Interviewer: How does a nanobody grip a site that combines exposed strand backbone, hydrophobic side chains and scattered negative charges? The target is an Imm8 family immunity protein from Bacillales.

Its sequence: MVELKALTIINEEWGEGEDDFIVFLQIDIGEITIDAPSDLFTINVVSPRRLSKILKESEIEIGHGYFIMNDFNFSIIERKILRIIEISQNKSYEKSICILSKYFRNTNE

The starting nanobody: QVQLVESVGGLVQPGDSLRLSCAASGPFRIILVTAWFRQVPGKEREFVSHIRLNGSTYYADSVEGRFTISRDSAKRTVYLQMNTLAPEDTAAYYCAASLTLYPPYYRPEWYDSWGQGTLVTVSS

In silico complex, binder last:
Amino acid sequence: MVELKALTIINEEWGEGEDDFIVFLQIDIGEITIDAPSDLFTINVVSPRRLSKILKESEIEIGHGYFIMNDFNFSIIERKILRIIEISQNKSYEKSICILSKYFRNTNE
Amino acid sequence: QVQLVESVGGLVQPGDSLRLSCAASGPFRIILVTAWFRQVPGKEREFVSHIRLNGSTYYADSVEGRFTISRDSAKRTVYLQMNTLAPEDTAAYYCAASLTLYPPYYRPEWYDSWGQGTLVTVSS
């Protein structure tokens, strides 16, 4: 069983309005009741307007490693992360990490 | 880095109230946790209270029911309302901020930025 150990804002960029943002988060996930090093994941929280700007440079994005939302709201982001962790549970720790990597970008890859 | 500036503290009598403020500035718009700590000379900093971005609050047992933490997001300012002050509340009060959300949220080493501190003296 795994749980959220920490959630850190690594970087944020904002445009002229509230609808132009990208926020880079680190997500620390580890075994429940074990004081061991966490596995580290990341996610970019991006507005549609900012995503359009990114696509002008990259032309195509795979889409993995993004949360896309119109208005930045950290409570919504936290709840989504907790829900993803809940649905990614497996009896095997390694399998839980493998499932989580399908949603979040794993920094150990 | 978040820059934090506490309001001026004060000298008060037992039973009085005092409100401290902590104004944040700097390149980050998002602060996940803002906290108050206090320190008596020669002792470690002691957790007082914190407020999370979602508005959730937590208080040390020694101040619960007497102190209230609140936030004005428009002013990027966090307040500590201290009621029913007693001589044991005399300390330097520090504002702290974190870009990391930990459970639990009251260890000083988990805060990225600190204010300069402000002295609150409750005469006996």
């Amino acid at each position: 069983m795994v749980e959220l150990k920490a959630l850190t804002i690594i970087n944020e960029e904002w445009g002229e309005g509230e609808d132009d943002f990208i926020v880079f988060l680190q997500i620390d996930i580890g075994e429940i009741t074990i004081d061991a090093p966490s596995d580290l994941f990341t996610i970019n929280v991006v507005s549609p307007r900012r995503l359009s700007k990114i696509l002008k440079e990259s032309e195509i994005e795979i889409g993995h490693g993004y949360f896309i939302m119109n208005d930045f709201n950290f409570s919504i982001i936290e709840r989504k992360i907790l829900r993803i962790i809940e649905i990614s549970q497996n009896k095997s720790y390694e399998k839980s990490i493998c499932i989580l990597s399908k949603y979040f970008r794993n920094t150990n890859e | 880095q978040v820059q934090l500036v506490e309001s001026v503290g004060g000298l008060v009598q037992p039973g009085d109230s005092l409100r401290l403020s902590c104004a944040a500035s700097g390149p980050f718009r998002i602060i996940l946790v803002t906290a108050w700590f206090r320190q008596v000379p020669g002792k470690e900093r002691e957790f007082v209270s914190h407020i999370r971005l979602n508005g959730s609050t937590y208080y040390a047992d020694s101040v619960e029911g007497r102190f209230t933490i609140s936030r004005d997001s428009a002013k990027r300012t966090v307040y500590l309302q201290m009621n029913t002050l007693a001589p044991e509340d005399t300390a330097a009060y520090y504002c702290a901020a974190s870009l990391t959300l930990y459970p639990p949220y009251y260890r000083p080493e988990w805060y990225d930025s600190w204010g300069q501190g402000t002295l609150v003296t409750v005469s006996s």

Designer: It has to replace water's hydrogen bonds while covering the nonpolar surface. All structures and binding outcomes here are computed rather than measured. Numbering runs sequentially along each chain, not by an antibody scheme. Each candidate builds on, and is compared with, the best design so far, called the reference.

Interviewer: In the binder's CDR3 loop, Tyr102 rests against target Ala6. What does p.Tyr102Arg do?

Designer: It gives a predicted gain and becomes the reference. Arginine keeps that contact and adds a salt bridge to target Asp28, the likely benefit. Binder Leu101 also picks up target Phe74.

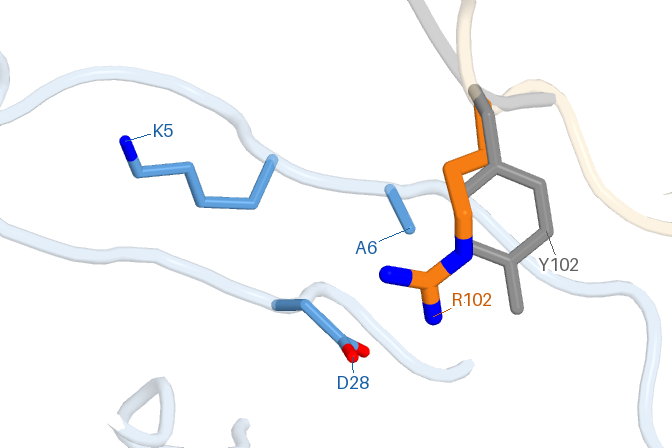
Binder p.Tyr102Arg, with the old side chain gray, the new orange, and target Lys5, Ala6 and Asp28 blue. Each close-up shows one of several predicted models, with close polar atoms joined by dashes; a bond that most other predictions lack is treated as absent in the text.

Interviewer: CDR1's Ile30 nestles among target Ile9, Glu12, Val23 and Phe72, its backbone hydrogen-bonding to Glu12. What about p.Ile30Trp?

Designer: The modelled interaction gets weaker. Tryptophan touches only target Trp14 and Phe72 and loses the hydrogen bond, although binder Leu101 gains packing against target Leu7. The ring is probably too bulky.

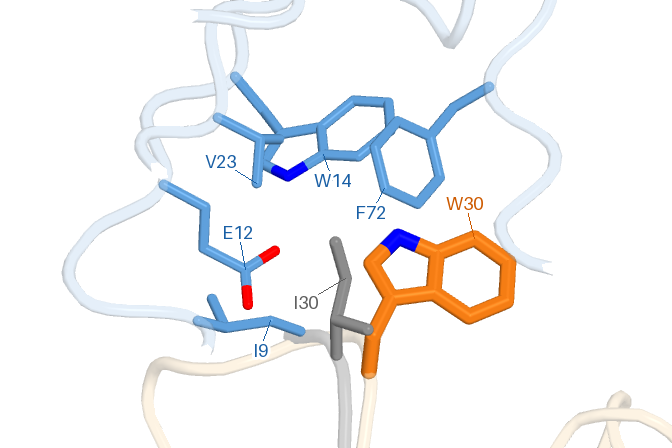
p.Ile30Trp with target Ile9, Glu12, Trp14, Val23 and Phe72.

Interviewer: And p.Leu32Ile + p.Asn54His + p.Arg102Trp? CDR1's Leu32 covers target Ile9 and Phe74, CDR2's Asn54 grazes target Ser75, and Arg102 meets target Ala6 and Asp28.

Designer: That is a predicted loss. Ile32 keeps both partners and His54 skims target Ser75 and Glu78, but Trp102 retains only Ala6. The missing salt bridge may matter, as may reduced packing by binder Phe28.

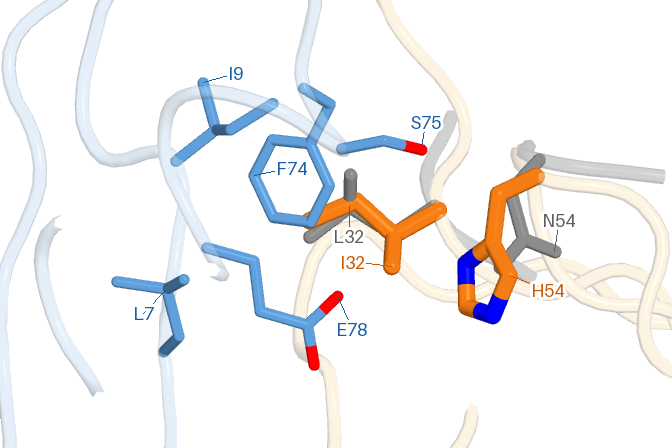
p.Leu32Ile + p.Asn54His with target Ile9, Phe74, Ser75 and Glu78.

Interviewer: CDR1's Phe28 lies along target Ile9 through Glu12. How does p.Phe28Met fare?

Designer: The prediction is about level, so the reference stays. Methionine merely brushes target Glu12, while binder Arg29 trades its hydrogen bond to that residue for a salt bridge, perhaps offsetting lost packing.

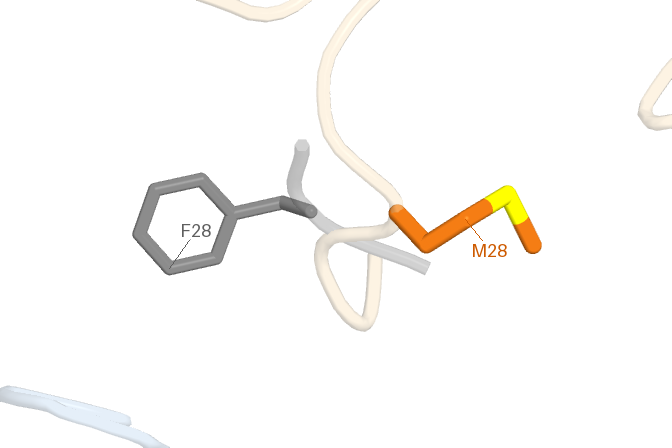
p.Phe28Met, with the old binder overlaid on the new pose and no target residue close enough to draw.

Interviewer: Binder Arg52 forms a salt bridge with target Glu78. Binder Leu99 and Leu101 pair backbones with target Ile9 and Leu7, and Leu101 touches Phe74. What follows from p.Arg52Tyr + p.Leu99Ile + p.Leu101Gly?

Designer: A large predicted loss, with no reliable pose. Tyrosine removes a charge and glycine may loosen the paired strand, but their effects cannot be separated.

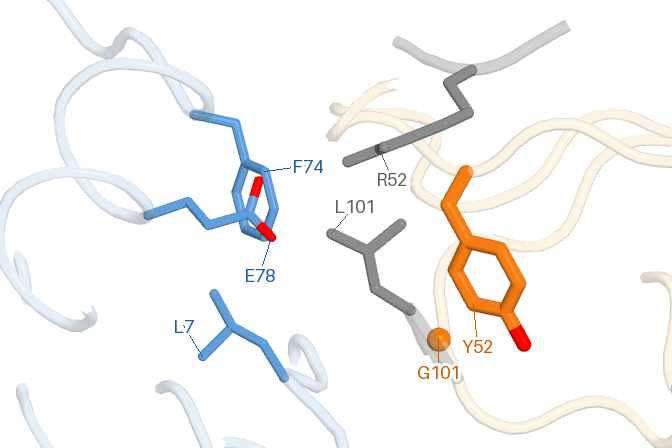
p.Arg52Tyr + p.Leu101Gly with target Leu7, Phe74 and Glu78.

Interviewer: Suppose only that CDR2 partner of target Glu78 changes, through p.Arg52Lys?

Designer: The prediction hardly moves, and arginine stays. Lysine makes no lasting target contact, suggesting that this salt bridge contributes little.

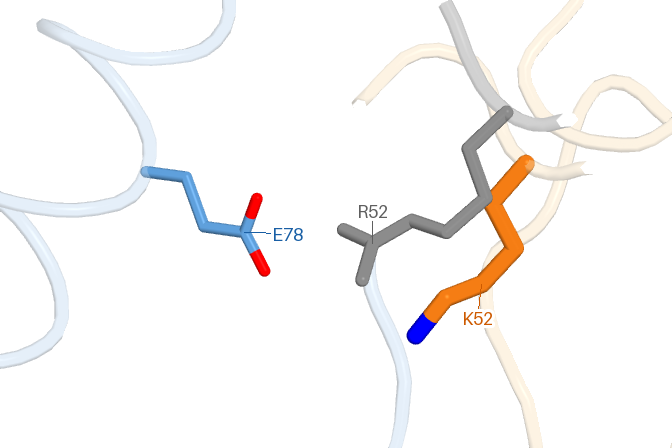
p.Arg52Lys with target Glu78.

Interviewer: Binder Ile30 and Leu32 share target Ile9, while binder Thr100 touches and hydrogen-bonds to target Thr8. What about p.Ile30Thr + p.Leu32Val + p.Thr100Leu?

Designer: It comes out far behind in the prediction, and its placement is uncertain. Smaller CDR1 side chains may underfill the hydrophobic patch, and leucine lacks threonine's hydrogen-bonding hydroxyl.

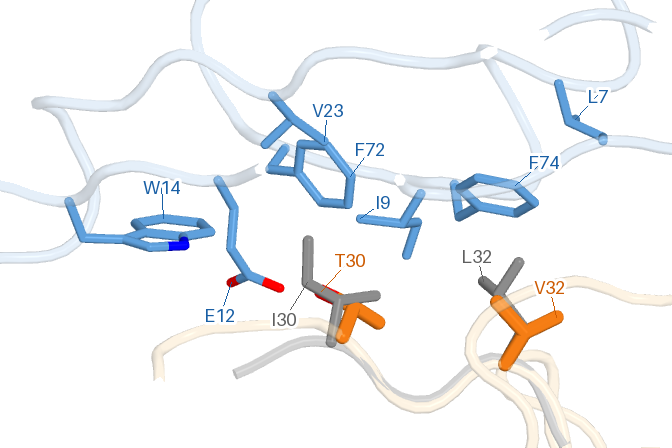
p.Ile30Thr + p.Leu32Val overlaid on the reference pose, with target Ile9, Val23, Phe72 and Phe74.

Interviewer: Take p.Phe28Tyr + p.Arg29Gly + p.Leu32Gly. Binder Phe28 and Leu32 both meet target Ile9, while Arg29 hydrogen-bonds to target Glu12 and leans on Trp14.

Designer: The modelled interaction gets much weaker, with no dependable arrangement. Two glycines plausibly strip away packing and make CDR1 too flexible.

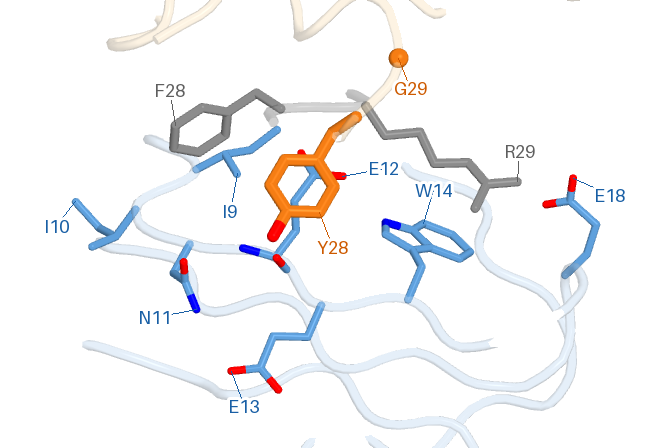
p.Phe28Tyr + p.Arg29Gly overlaid on the reference pose, with target Ile9, Glu12 and Trp14.

Interviewer: What of p.Leu32Phe + p.Thr100Tyr, where leucine covers target Ile9 and Phe74 and threonine bonds to target Thr8?

Designer: The predicted loss is large. No trustworthy pose emerges, so crowding by either aromatic ring is only a possible explanation.

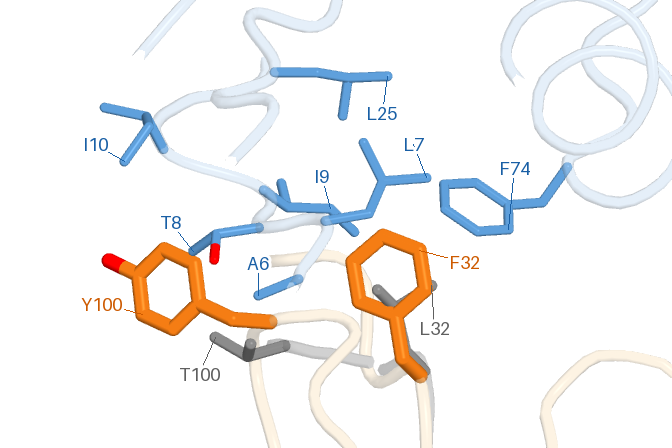
p.Leu32Phe + p.Thr100Tyr overlaid on the reference pose, with target Thr8, Ile9 and Phe74.

Interviewer: How about p.Ile30Leu alone, amid target Ile9, Glu12, Val23 and Phe72?

Designer: This candidate falls far behind in the prediction and cannot be placed reliably. Leucine has the same size but branches farther from the backbone, so shape appears to matter beyond hydrophobicity.

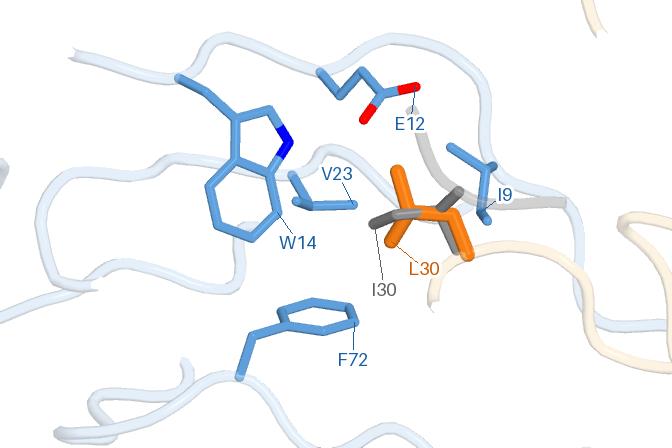
p.Ile30Leu with target Ile9, Glu12, Val23 and Phe72.

Interviewer: Binder Phe28, Ile30 and Leu32 all touch target Ile9. What happens with p.Phe28His + p.Ile30Arg + p.Leu32Phe?

Designer: Predicted binding weakens sharply, leaving the contacts uncertain. Arginine's charge probably suits the largely nonpolar pocket poorly, though the other mutations could contribute.

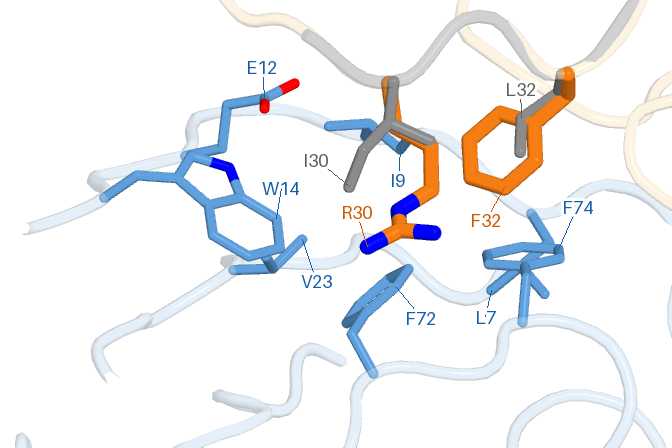
p.Ile30Arg + p.Leu32Phe overlaid on the reference pose, with target Ile9, Val23, Phe72 and Phe74.

Interviewer: Consider p.Phe28Arg + p.Asn54Gly + p.Leu99Thr. The old residues respectively line target Ile9 through Glu12, graze Ser75 and pair with Ile9's backbone.

Designer: A large predicted loss results. Arg28 reaches target Trp14 and forms a salt bridge with Glu18, while Gly54 and Thr99 preserve the earlier contacts. Binder Arg29 swaps its hydrogen bond and Trp14 packing for a salt bridge to target Glu12, and binder Ile30 loses target Val23. Those shifts also accompany p.Phe28Met, so they hardly explain the outcome.

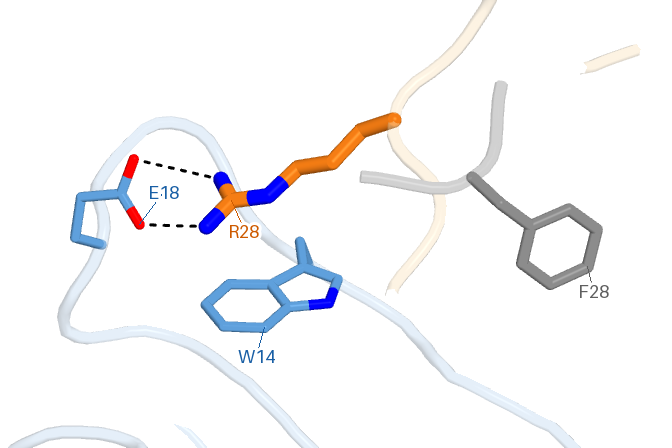
p.Phe28Arg with target Trp14 and Glu18, the old binder overlaid on the new pose.

Interviewer: And p.Phe28Ile, along that same target stretch from Ile9 to Glu12?

Designer: The modelled interaction becomes far weaker, without a credible pose. Since methionine is tolerated, branching next to the backbone may be the difficulty.

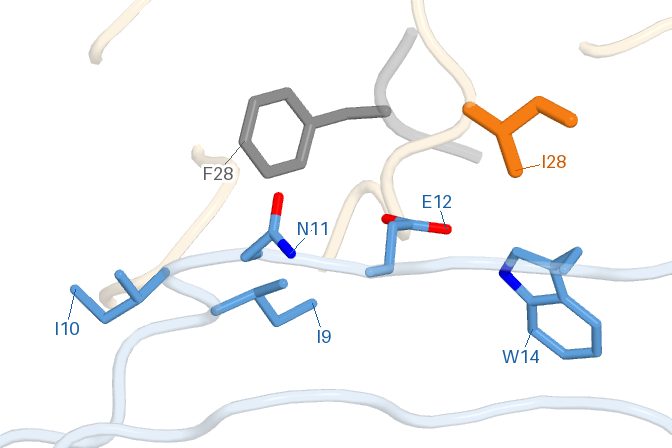
p.Phe28Ile overlaid on the reference pose, with target Ile9, Ile10, Asn11 and Glu12.

Interviewer: Binder Leu99 pairs backbones with target Ile9. Does p.Leu99Met matter?

Designer: It roughly ties in the prediction and is not kept. Binder Phe28 loses some packing, but the hydrogen bond persists, presumably because it needs no particular side chain.

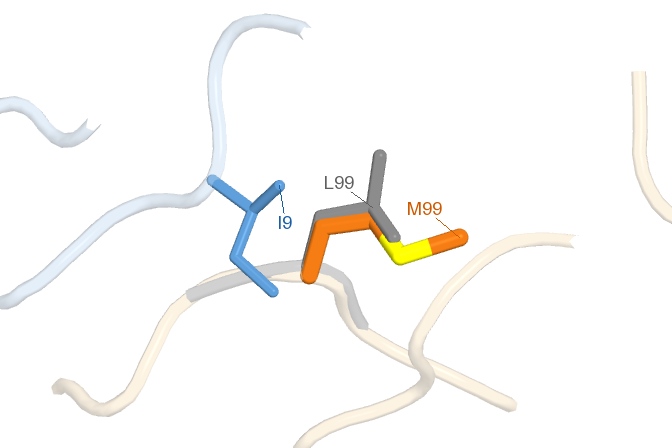
p.Leu99Met with target Ile9.

Interviewer: What about p.Leu99Gly + p.Thr100Ile + p.Leu101Gln, in the CDR3 segment bonded to target Ile9, Thr8 and Leu7?

Designer: It trails far behind in the prediction, its pose unresolved. Added flexibility, a missing hydroxyl and a polar group near target Phe74 could each contribute.

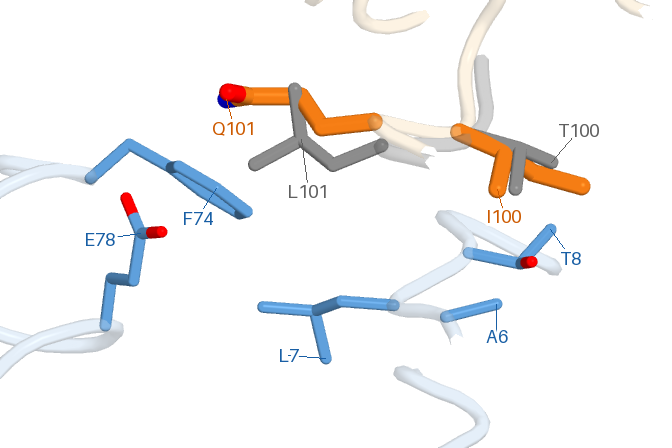
p.Thr100Ile + p.Leu101Gln overlaid on the reference pose, with target Leu7, Thr8 and Phe74.

Interviewer: How does p.Phe28Arg + p.Leu99Thr fare, replacing the ring along target Ile9 through Glu12 and Ile9's backbone partner?

Designer: It comes out ahead in the prediction and becomes the reference. Arg28 rests on target Trp14 and Thr99 keeps the backbone bond, while binder Arg29 loses its hydrogen bond and Trp14 packing. These contacts don't explain the gain. The earlier triple differs only by p.Asn54Gly, which implicates that glycine, perhaps through a looser CDR2.

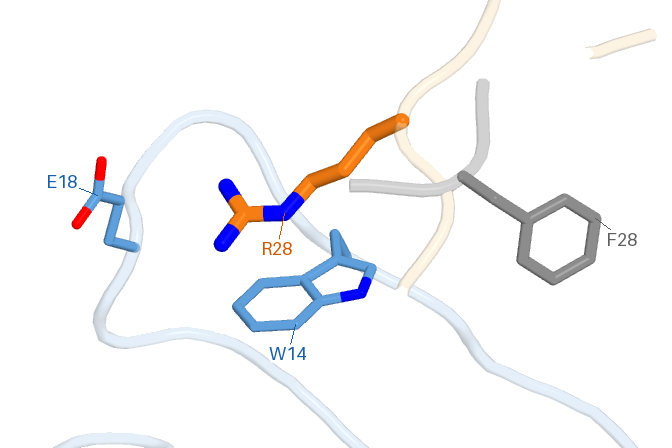
p.Phe28Arg with target Trp14 and Glu18, the old binder overlaid on the new pose.

Interviewer: Binder Val33, Tyr58 and Trp110, one in each CDR, make no persistent target contact. What does p.Val33Ile + p.Tyr58Asn + p.Trp110Asn do?

Designer: The modelled interaction gets stronger, and all three are kept. None holds the target directly, but binder Arg28 leaves target Trp14 to hydrogen-bond with Ile9's backbone, and binder Arg29 recovers its Glu12 bond and Trp14 packing. The loops may settle differently, though no single mutation can take credit.

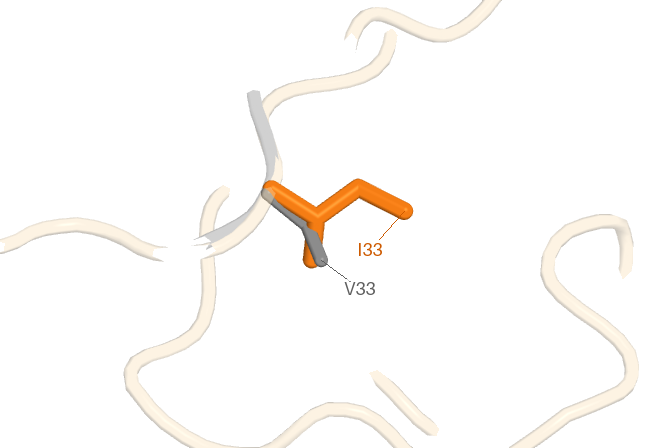
p.Val33Ile, with no target residue close enough to draw.

Interviewer: Which design is best overall?

Designer: The one carrying p.Phe28Arg + p.Val33Ile + p.Tyr58Asn + p.Leu99Thr + p.Tyr102Arg + p.Trp110Asn. It shows a large predicted gain over the start, with a confidently modelled interface.

Its sequence: QVQLVESVGGLVQPGDSLRLSCAASGPRRIILITAWFRQVPGKEREFVSHIRLNGSTNYADSVEGRFTISRDSAKRTVYLQMNTLAPEDTAAYYCAASTTLRPPYYRPENYDSWGQGTLVTVSS

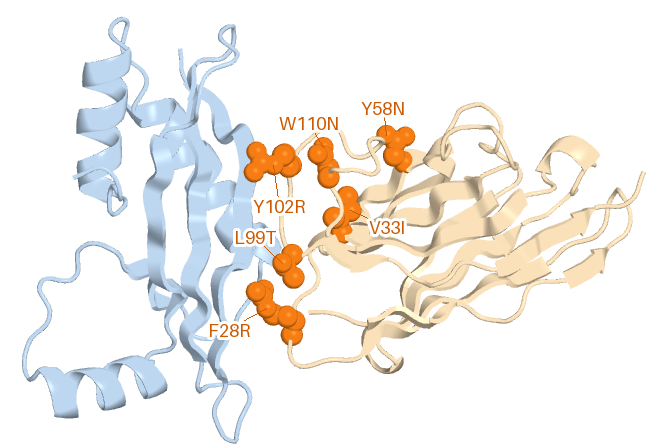
The final complex, with the target pale blue, the binder pale orange and side chains differing from the start as orange spheres.

Interviewer: What does this target want from a binder?

Designer: The predictions favor CDR3 backbone pairing from positions 99 and 101 to target Ile9 and Leu7. Position 99 accepts leucine, methionine or threonine. The best design keeps Thr100's hydroxyl by target Thr8 and Leu101 against target Phe74, with a positive Arg102 facing target Asp28.

In CDR1, they favor isoleucine specifically at 30, with Leu32 alongside on the hydrophobic patch. In the final combination, Arg28 bonds to target backbone and Arg29 engages target Glu12 and Trp14. CDR2 adds Leu53 against target Phe74 and an apparently dispensable salt bridge from Arg52.

They disfavor leucine or tryptophan at binder position 30, isoleucine at 28 and, alongside Arg28 and Thr99, glycine at 54. Other glycines in the contacting loops, and aromatic rings at 32 or 100, also look risky, though that evidence comes only from combined mutations.